How can a small helical protein grip a surface that offers so few side chains to hold? The site considered here, on a mycothiol-dependent maleylpyruvate isomerase metal-binding domain-containing protein from unclassified Chloroflexota, was rich in glycine and alanine, with exposed backbone lying among tryptophans and charged groups. A partner had to reconcile shallow nonpolar surface with polar atoms that are costly to take out of water.

The target sequence: MTALLERVAESWREFRGSVREDDLARVTSAGWRVRDLLAHVVGWEAETARRLAVFRHDGVQLEPLLPVDEFNSDSVSRYARLSATTLLDELDRTHRALVAEVGSLSDEQLRENGAWAAAIVAGNTFEHYAEHRQELPR

The starting design, a 69-residue minibinder: MRYSSDEFRQRARRIRAALAAGDDPSDVVRRFIAESDENVRPLLQEPLDAGDFESAALLAENLAIYKAQ

Computed backbone of the complex, before any changes:
Amino acid sequence: MTALLERVAESWREFRGSVREDDLARVTSAGWRVRDLLAHVVGWEAETARRLAVFRHDGVQLEPLLPVDEFNSDSVSRYARLSATTLLDELDRTHRALVAEVGSLSDEQLRENGAWAAAIVAGNTFEHYAEHRQELPR
Amino acid sequence: MRYSSDEFRQRARRIRAALAAGDDPSDVVRRFIAESDENVRPLLQEPLDAGDFESAALLAENLAIYKAQ
Repeated sequence: MTALLERVAESWREFRGSVREDDLARVTSAGWRVRDLLAHVVGWEAETARRLAVFRHDGVQLEPLLPVDEFNSDSVSRYARLSATTLLDELDRTHRALVAEVGSLSDEQLRENGAWAAAIVAGNTFEHYAEHRQELPR
Repeated sequence: MRYSSDEFRQRARRIRAALAAGDDPSDVVRRFIAESDENVRPLLQEPLDAGDFESAALLAENLAIYKAQ
């Protein structure tokens, strides 16, 4: 538990610390606007928190309801009209909610079924940030 | 180096193949850990230390599924 949260916190600090409000309209190396990349991150962290809450309460390992590309498009659209400040507030709030859900799981829940909960967190936090941080403008 | 979803699947298949053959997959998992980025290594170290290679394979499959999309 503690080691997982430490990895998430360290990688978040690095990713979030590389994001400047003034850069949100700039284009990443992958061709996305920075703000659309952030909306993409918000969407997956919110979905991860939702699945972990269901898992904690019911023991159910939910799968996405939408194809990945449709989910990603919906995330971008959902946050498209927010100001840069409001989007960054939402990013921070969503991340705190995800961290809270991870912290509410027992060590046994984290290890269950090939560490499913730890794997979904890894894929949507530190592995996710590492991929996208390399895309951010210098 | 960060693994793609396909690379995680390949590692899971190697672990499962060793188990099916009656071989010890310890060296497969050790190599997987050595080739993984620093944030993934602790996740794989736990089932290796426990000798729980079914869980190691399942973890690799979970990582393949949930690699950021």

No affinity measurements underlie what follows; every structure and outcome was computed.

At the start, the binder's fourth helix lay along the target's N113–G114–A115 loop and the helix beginning at W116. Its third helix and the preceding loop faced the target's R7, R111, F126 and E127. Each candidate was made from the best design up to that point, called the template, and compared with it.

In the calculations, E38D with L63G appeared to compromise binding severely. Binder E38, in a loop, had grazed the target's R7, while L63, in the fourth helix, had rested on the target's A119. The candidate could not be placed reliably. Glycine removes a nonpolar side chain and tends to loosen helices, a plausible cause, although the shorter acid at 38 may have contributed.

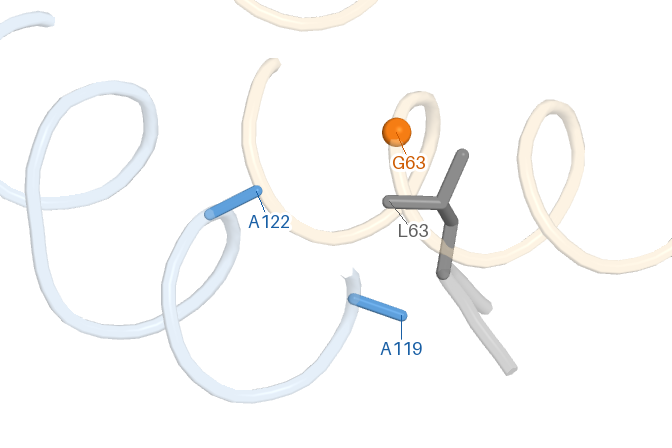
L63G near target A119 and A122, with the variant laid onto the earlier pose; the old side chain is gray, the new one orange and the target blue. Only one of the repeated predictions is pictured each time, with dashes for its possible hydrogen bonds; only those that persist from model to model count as bonds in the text.

Against the target, the L58Q form was predicted to perform better than the template. Leucine at this fourth-helix position had touched the target's G114. Glutamine reached N113 as well, and binder Y66 gained contact with the target's P64. An amide probably suited the polar loop better than a hydrocarbon did, though no new hydrogen bond appeared. This candidate became the template.

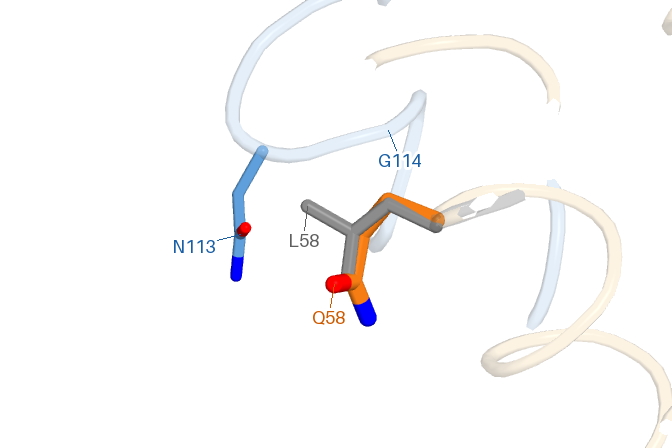
L58Q beside target N113 and G114.

For the S55H and N62Q variant, the computed strength of binding shrank sharply. Histidine firmed up a marginal contact between the fourth helix and the target's G114. Binder N62, however, had hydrogen-bonded to the backbone of target N113 and G114 while leaning on W116. Glutamine touched W116 and A119 but lost those bonds, and binder Q58 slipped off N113. One extra methylene may have misplaced the amide, though the pairing left the blame uncertain.

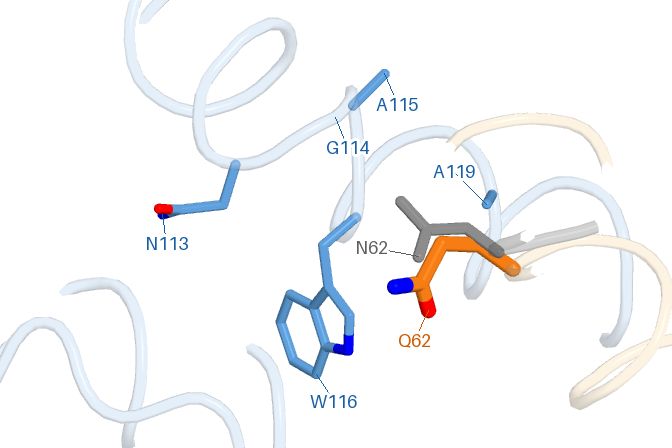
N62Q with target N113, G114, W116 and A119.

Following R2D and D37K, the binder was expected to hold the target far less tightly. Both were loop positions: R2 had lain against the target's E127 and A130, and D37 had sat close to the like charge of E127. No dependable pose emerged. Lysine might have relieved one repulsion, but aspartate at 2 could have created another with the same glutamate.

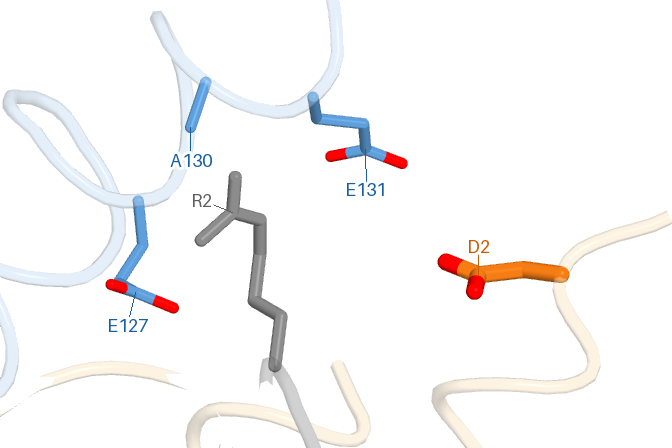
R2D near target E127, A130 and E131, with the variant laid onto the earlier pose.

Predicted binding after L59I and Y66E was much weaker. In the fourth helix, L59 had skimmed the target's G114, A115 and A119. Y66 had covered the target's P64, W116 and I120 and hydrogen-bonded to W116. The candidate found no convincing placement. Putting a charge in place of a ring on this nonpolar patch was a likely cost, and isoleucine's branching near the backbone may have added to it.

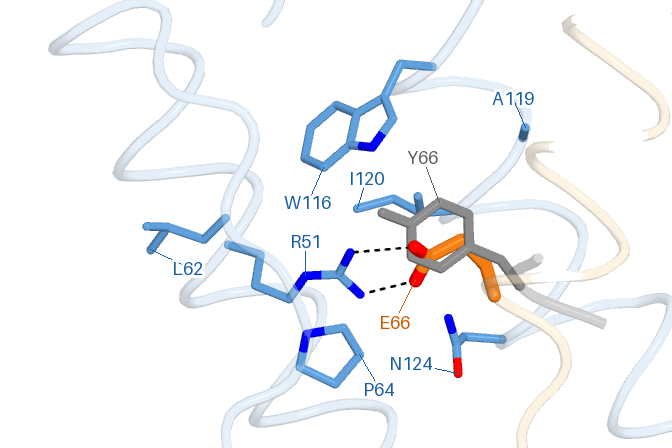
Y66E with target P64, W116 and I120.

The pair P42M and L63M appeared to damage modelled binding badly. In the third helix, position 42 extended its reach from the target's R7 to A3, L4 and F126, while M63 added A122 to A119. Binder E38 and K67 formed salt bridges with the target's R7 and E127, respectively, and binder V40 left E127. These mostly enlarged contacts did not explain the result. Flexible methionines may have cost more to immobilize than they returned.

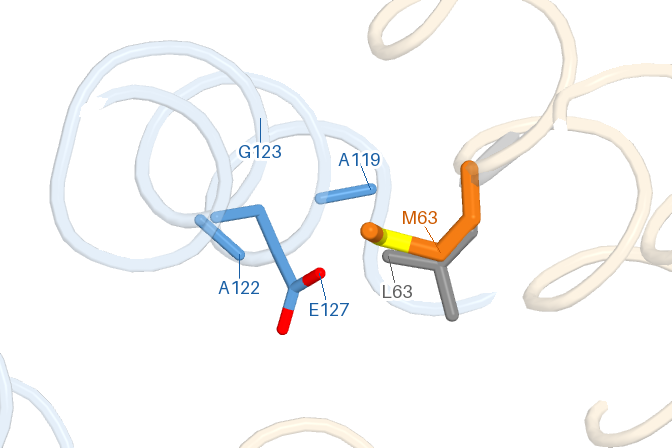
L63M with target A119, A122, G123 and E127.

The N62F form performed far worse than the template in the prediction. Asparagine's bonds to the backbone of target N113 and G114 were impossible for phenylalanine, and the complex could not be modelled with confidence. Although the target's W116 offered an aromatic neighbor, a bulky ring presumably crowded the loop and left its polar atoms without a partner.

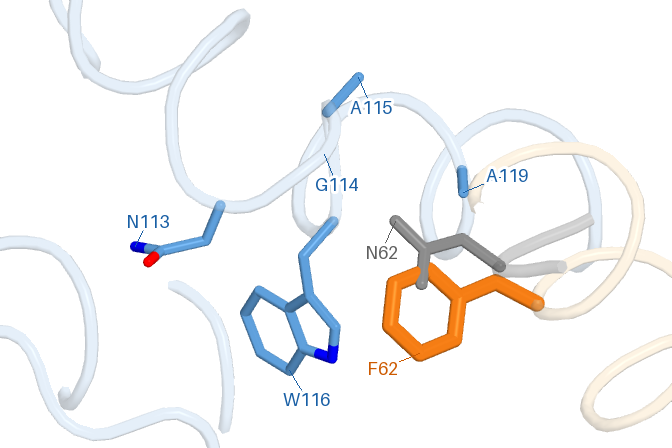
N62F beside target N113, G114 and W116.

For the N62M variant, the expected strength of binding also fell steeply. Methionine is slimmer and more adaptable than phenylalanine, yet it too gave no trustworthy pose. This suggested that ring bulk was not the whole problem, and that the binder depended on asparagine's hydrogen bonds to the target's loop.

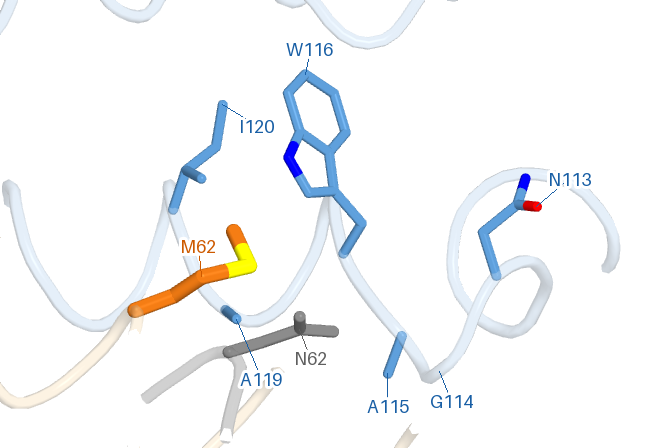
N62M beside target N113, G114, W116 and A119.

Following L59Y, the binder was predicted to attach much less tightly. Tyrosine pressed against the target's G114, A115 and A119, which leucine had only brushed. Elsewhere, binder D37 moved from the target's E127 to F126 and a salt bridge with R7, while binder N39 lost F126 and V40 lost E127. The ring may have wedged against the shallow surface and shifted the whole binder.

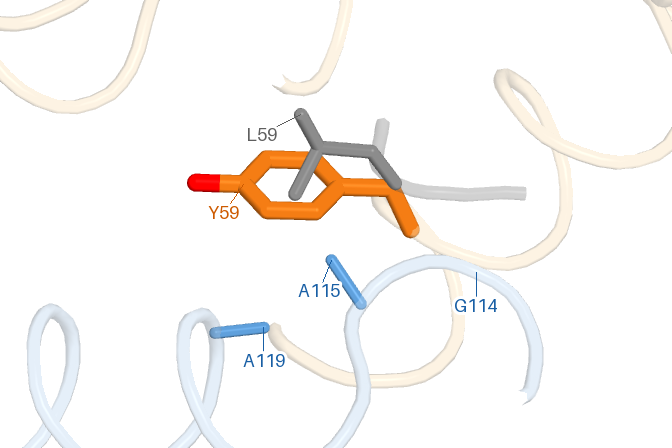
L59Y against target G114, A115 and A119.

Computed binding after Q58K with L59Y was far weaker. Lysine kept glutamine's contacts with the target's N113 and G114 and added a hydrogen bond to N113, while tyrosine sat as it had alone. Binder K67 reached the target's G123, but R2 lost the target's A130 and E46 lost its R111. Since L59Y was already harmful alone, the most that could be said of lysine was that it did not rescue it.

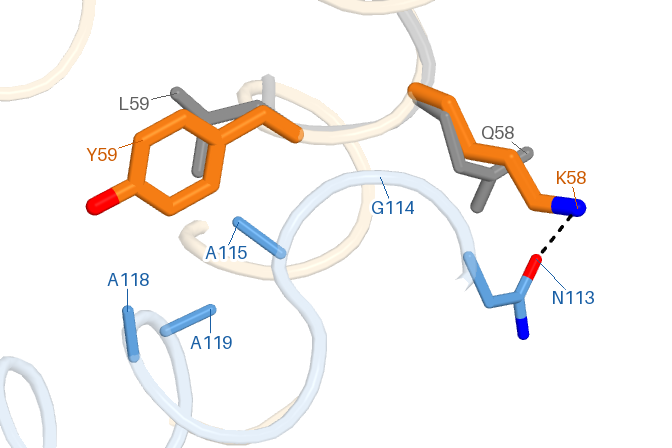
Q58K and L59Y with target N113, G114, A115 and A119.

In the model, D37E appeared to compromise binding. Aspartate had been uncomfortably near the target's E127, and the longer glutamate made only glancing contact with it, keeping the negative charge. Farther away, binder Q58 lost the target's N113. The local contacts offered no clear reason for the decline.

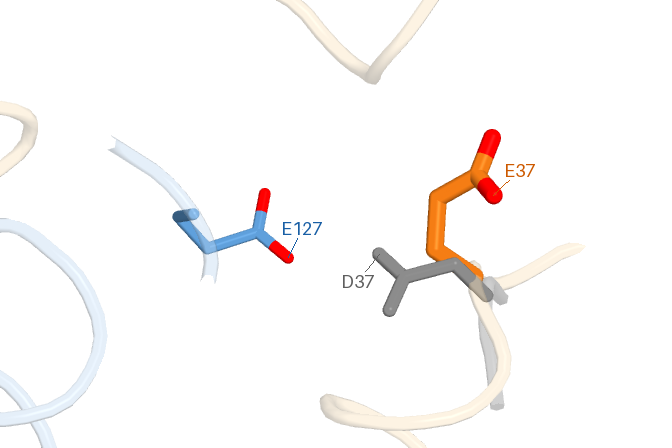
D37E near target E127.

The form carrying D37N and N62Q was predicted to fare much worse than the template. Asparagine at 37 removed the charge near the target's E127, but glutamine again displaced the residue bonded to the target's loop, and no secure pose resulted. Both candidates containing N62Q had now dropped sharply, which cast suspicion on it without isolating it.

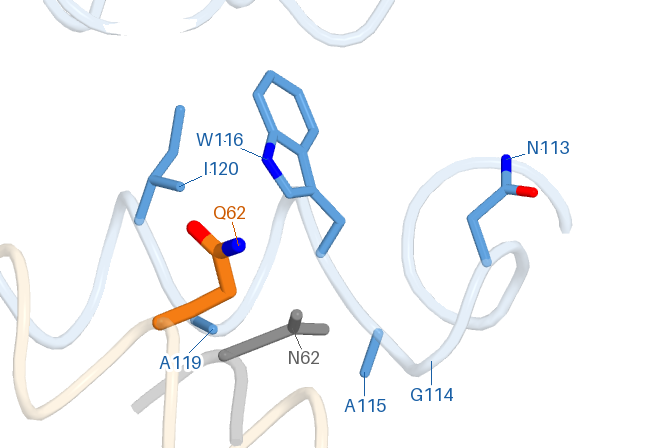
N62Q with target N113, G114, W116 and I120.

For the P42L and Y66Q variant, modelled binding strength decreased. Leucine kept the target's R7 and added A3. Glutamine retained the target's I120 and hydrogen-bonded to N124, but gave up P64 and W116. Binder N39 gained hydrogen bonds to the target's R7 and E127, while V40 lost E127 and I65 lost P64. The new polar bonds perhaps could not repay the loss of aromatic contact, though the proline was gone too.

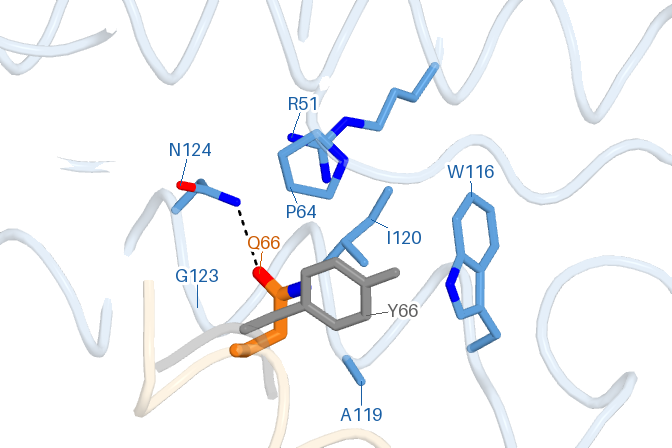
Y66Q among target P64, W116, I120 and N124.

Following L43F, the binder was expected to grip far less tightly. This third-helix leucine had lightly touched the target's L4, A118, A122 and F126. Phenylalanine bore more firmly on L4 and A118 but left the other two, and binder N39 gained a hydrogen bond to the target's R7. As at 59, light contact evidently need not have meant room for a ring.

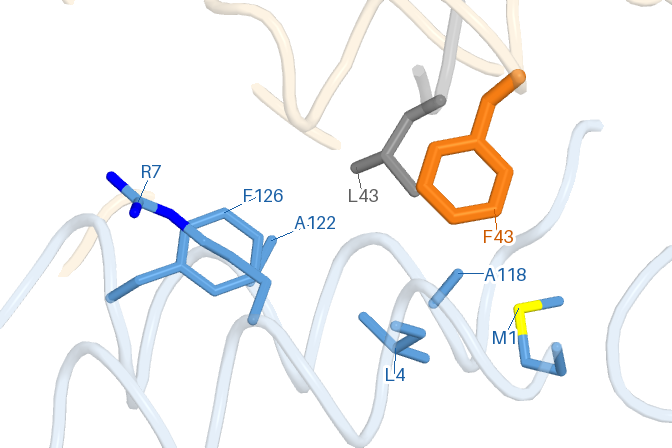
L43F among target L4, A118, A122 and F126.

Predicted binding after P42Q was much weaker. Glutamine preserved proline's contact with the target's R7 and added a hydrogen bond to it, while binder R2 lost the target's A130. Every candidate that replaced this proline had fared worse, with polar and nonpolar residues alike. Its rigid ring may have set the shape of the third helix near its start.

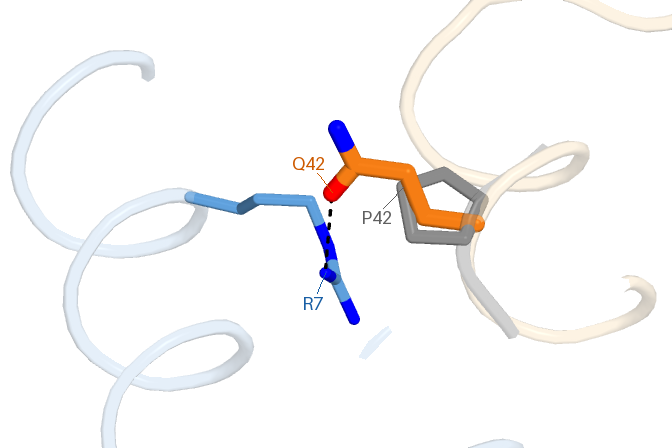
P42Q beside target R7.

In the calculations, A56L with Y66F appeared to boost binding. Position 56, in the fourth helix, had no lasting target contact as either residue. Phenylalanine lost tyrosine's hydrogen bond to the target's W116 and its contact with P64, but kept W116 and I120 and added A119. Binder K67 formed a salt bridge with the target's E127, while Q58 lost N113 and I65 lost P64. A wholly nonpolar ring may have seated better, or leucine may have steadied the helix. Both substitutions passed into the new template.

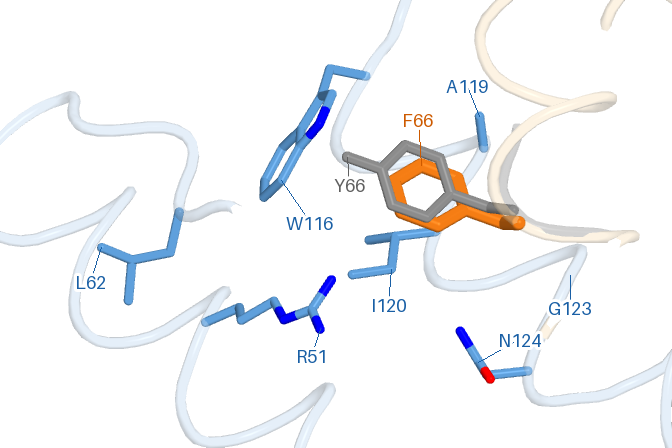
Y66F with target W116, A119 and I120.

The F66L form was computed to perform far worse than this template. Leucine still met the target's A119 and I120 but no longer reached W116. With only one substitution made, the inference was fairly direct: nonpolar character was insufficient, and the position seemed to need a broad ring against the tryptophan.

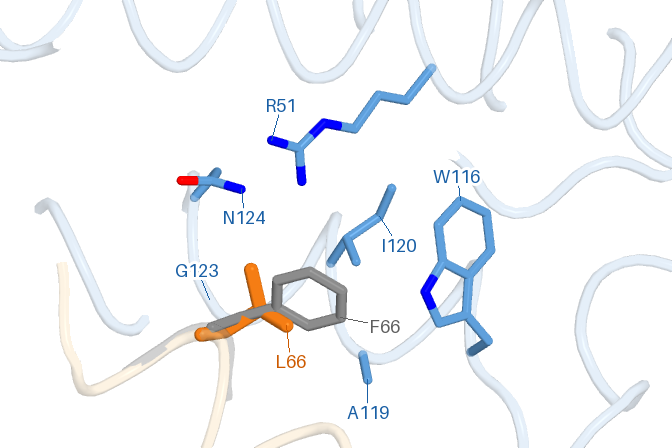
F66L with target W116, A119 and I120.

For the L59T and F66L variant, predicted binding strength dropped greatly. Threonine turned leucine's slight contact into a hydrogen bond with the backbone of target G114, and binder N39 gained one with the target's E127. L66 again missed the target's W116. The added bonds did not make up for the missing ring, and threonine's own effect remained unknown.

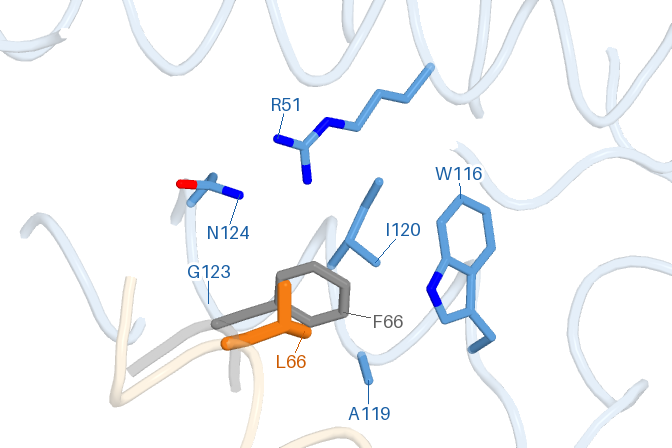
F66L, in the candidate also carrying L59T, with target W116, A119 and I120.

Following D37T and E38P, the binder was expected to hold about as tightly as the template. Threonine replaced the repulsion from the target's E127 with a hydrogen bond, and position 38 stayed clear of the target. However, binder K67 lost its salt bridge with E127, so gain and loss may have cancelled. The template was retained.

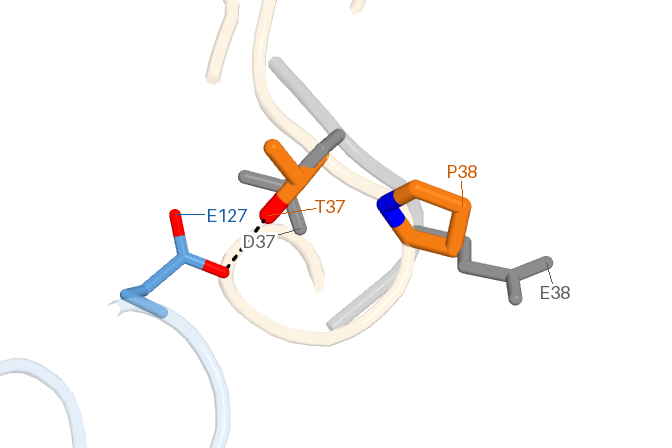
D37T and E38P near target E127.

The best design overall thus carried A56L, L58Q and Y66F. It was predicted to bind better than the start, with a confidently modelled interface.

Its sequence: MRYSSDEFRQRARRIRAALAAGDDPSDVVRRFIAESDENVRPLLQEPLDAGDFESLAQLAENLAIFKAQ

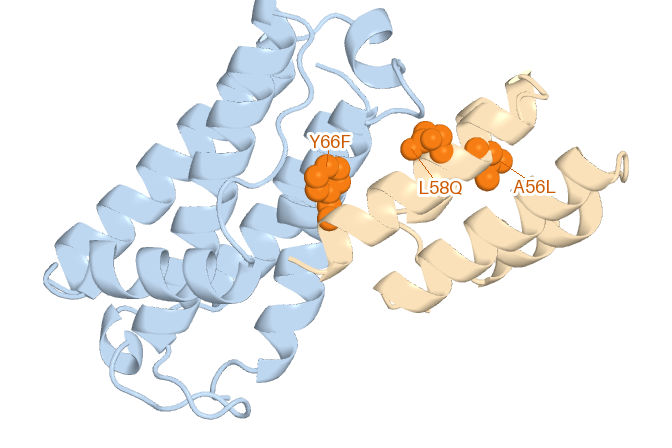
The final complex, with the target pale blue, the binder pale orange and side chains differing from the start as orange spheres.

What this target wanted, according to the predictions, lay chiefly on the binder's fourth helix. They favored asparagine at 62, bonded to the backbone of target N113 and G114, and an aromatic ring at 66 across the target's W116, A119 and I120, with phenylalanine in the best design. Glutamine was preferred to leucine at 58 beside the target's loop, and leucine remained at 63 over A119, although its replacements were tested only in pairs. Around these, the predictions favored keeping proline at 42 and leucine at 43 and 59. Binder R2 and K67 supplied positive partners for the target's E127, and threonine at 37 was tolerated alongside P38.

The predictions argued against nonpolar replacements at 62, loss of the ring at 66, and aromatic bulk at 43 or 59. They also gave little reason to chase extra hydrogen bonds or salt bridges at the expense of this fit, since many candidates gained them and were still expected to bind more weakly.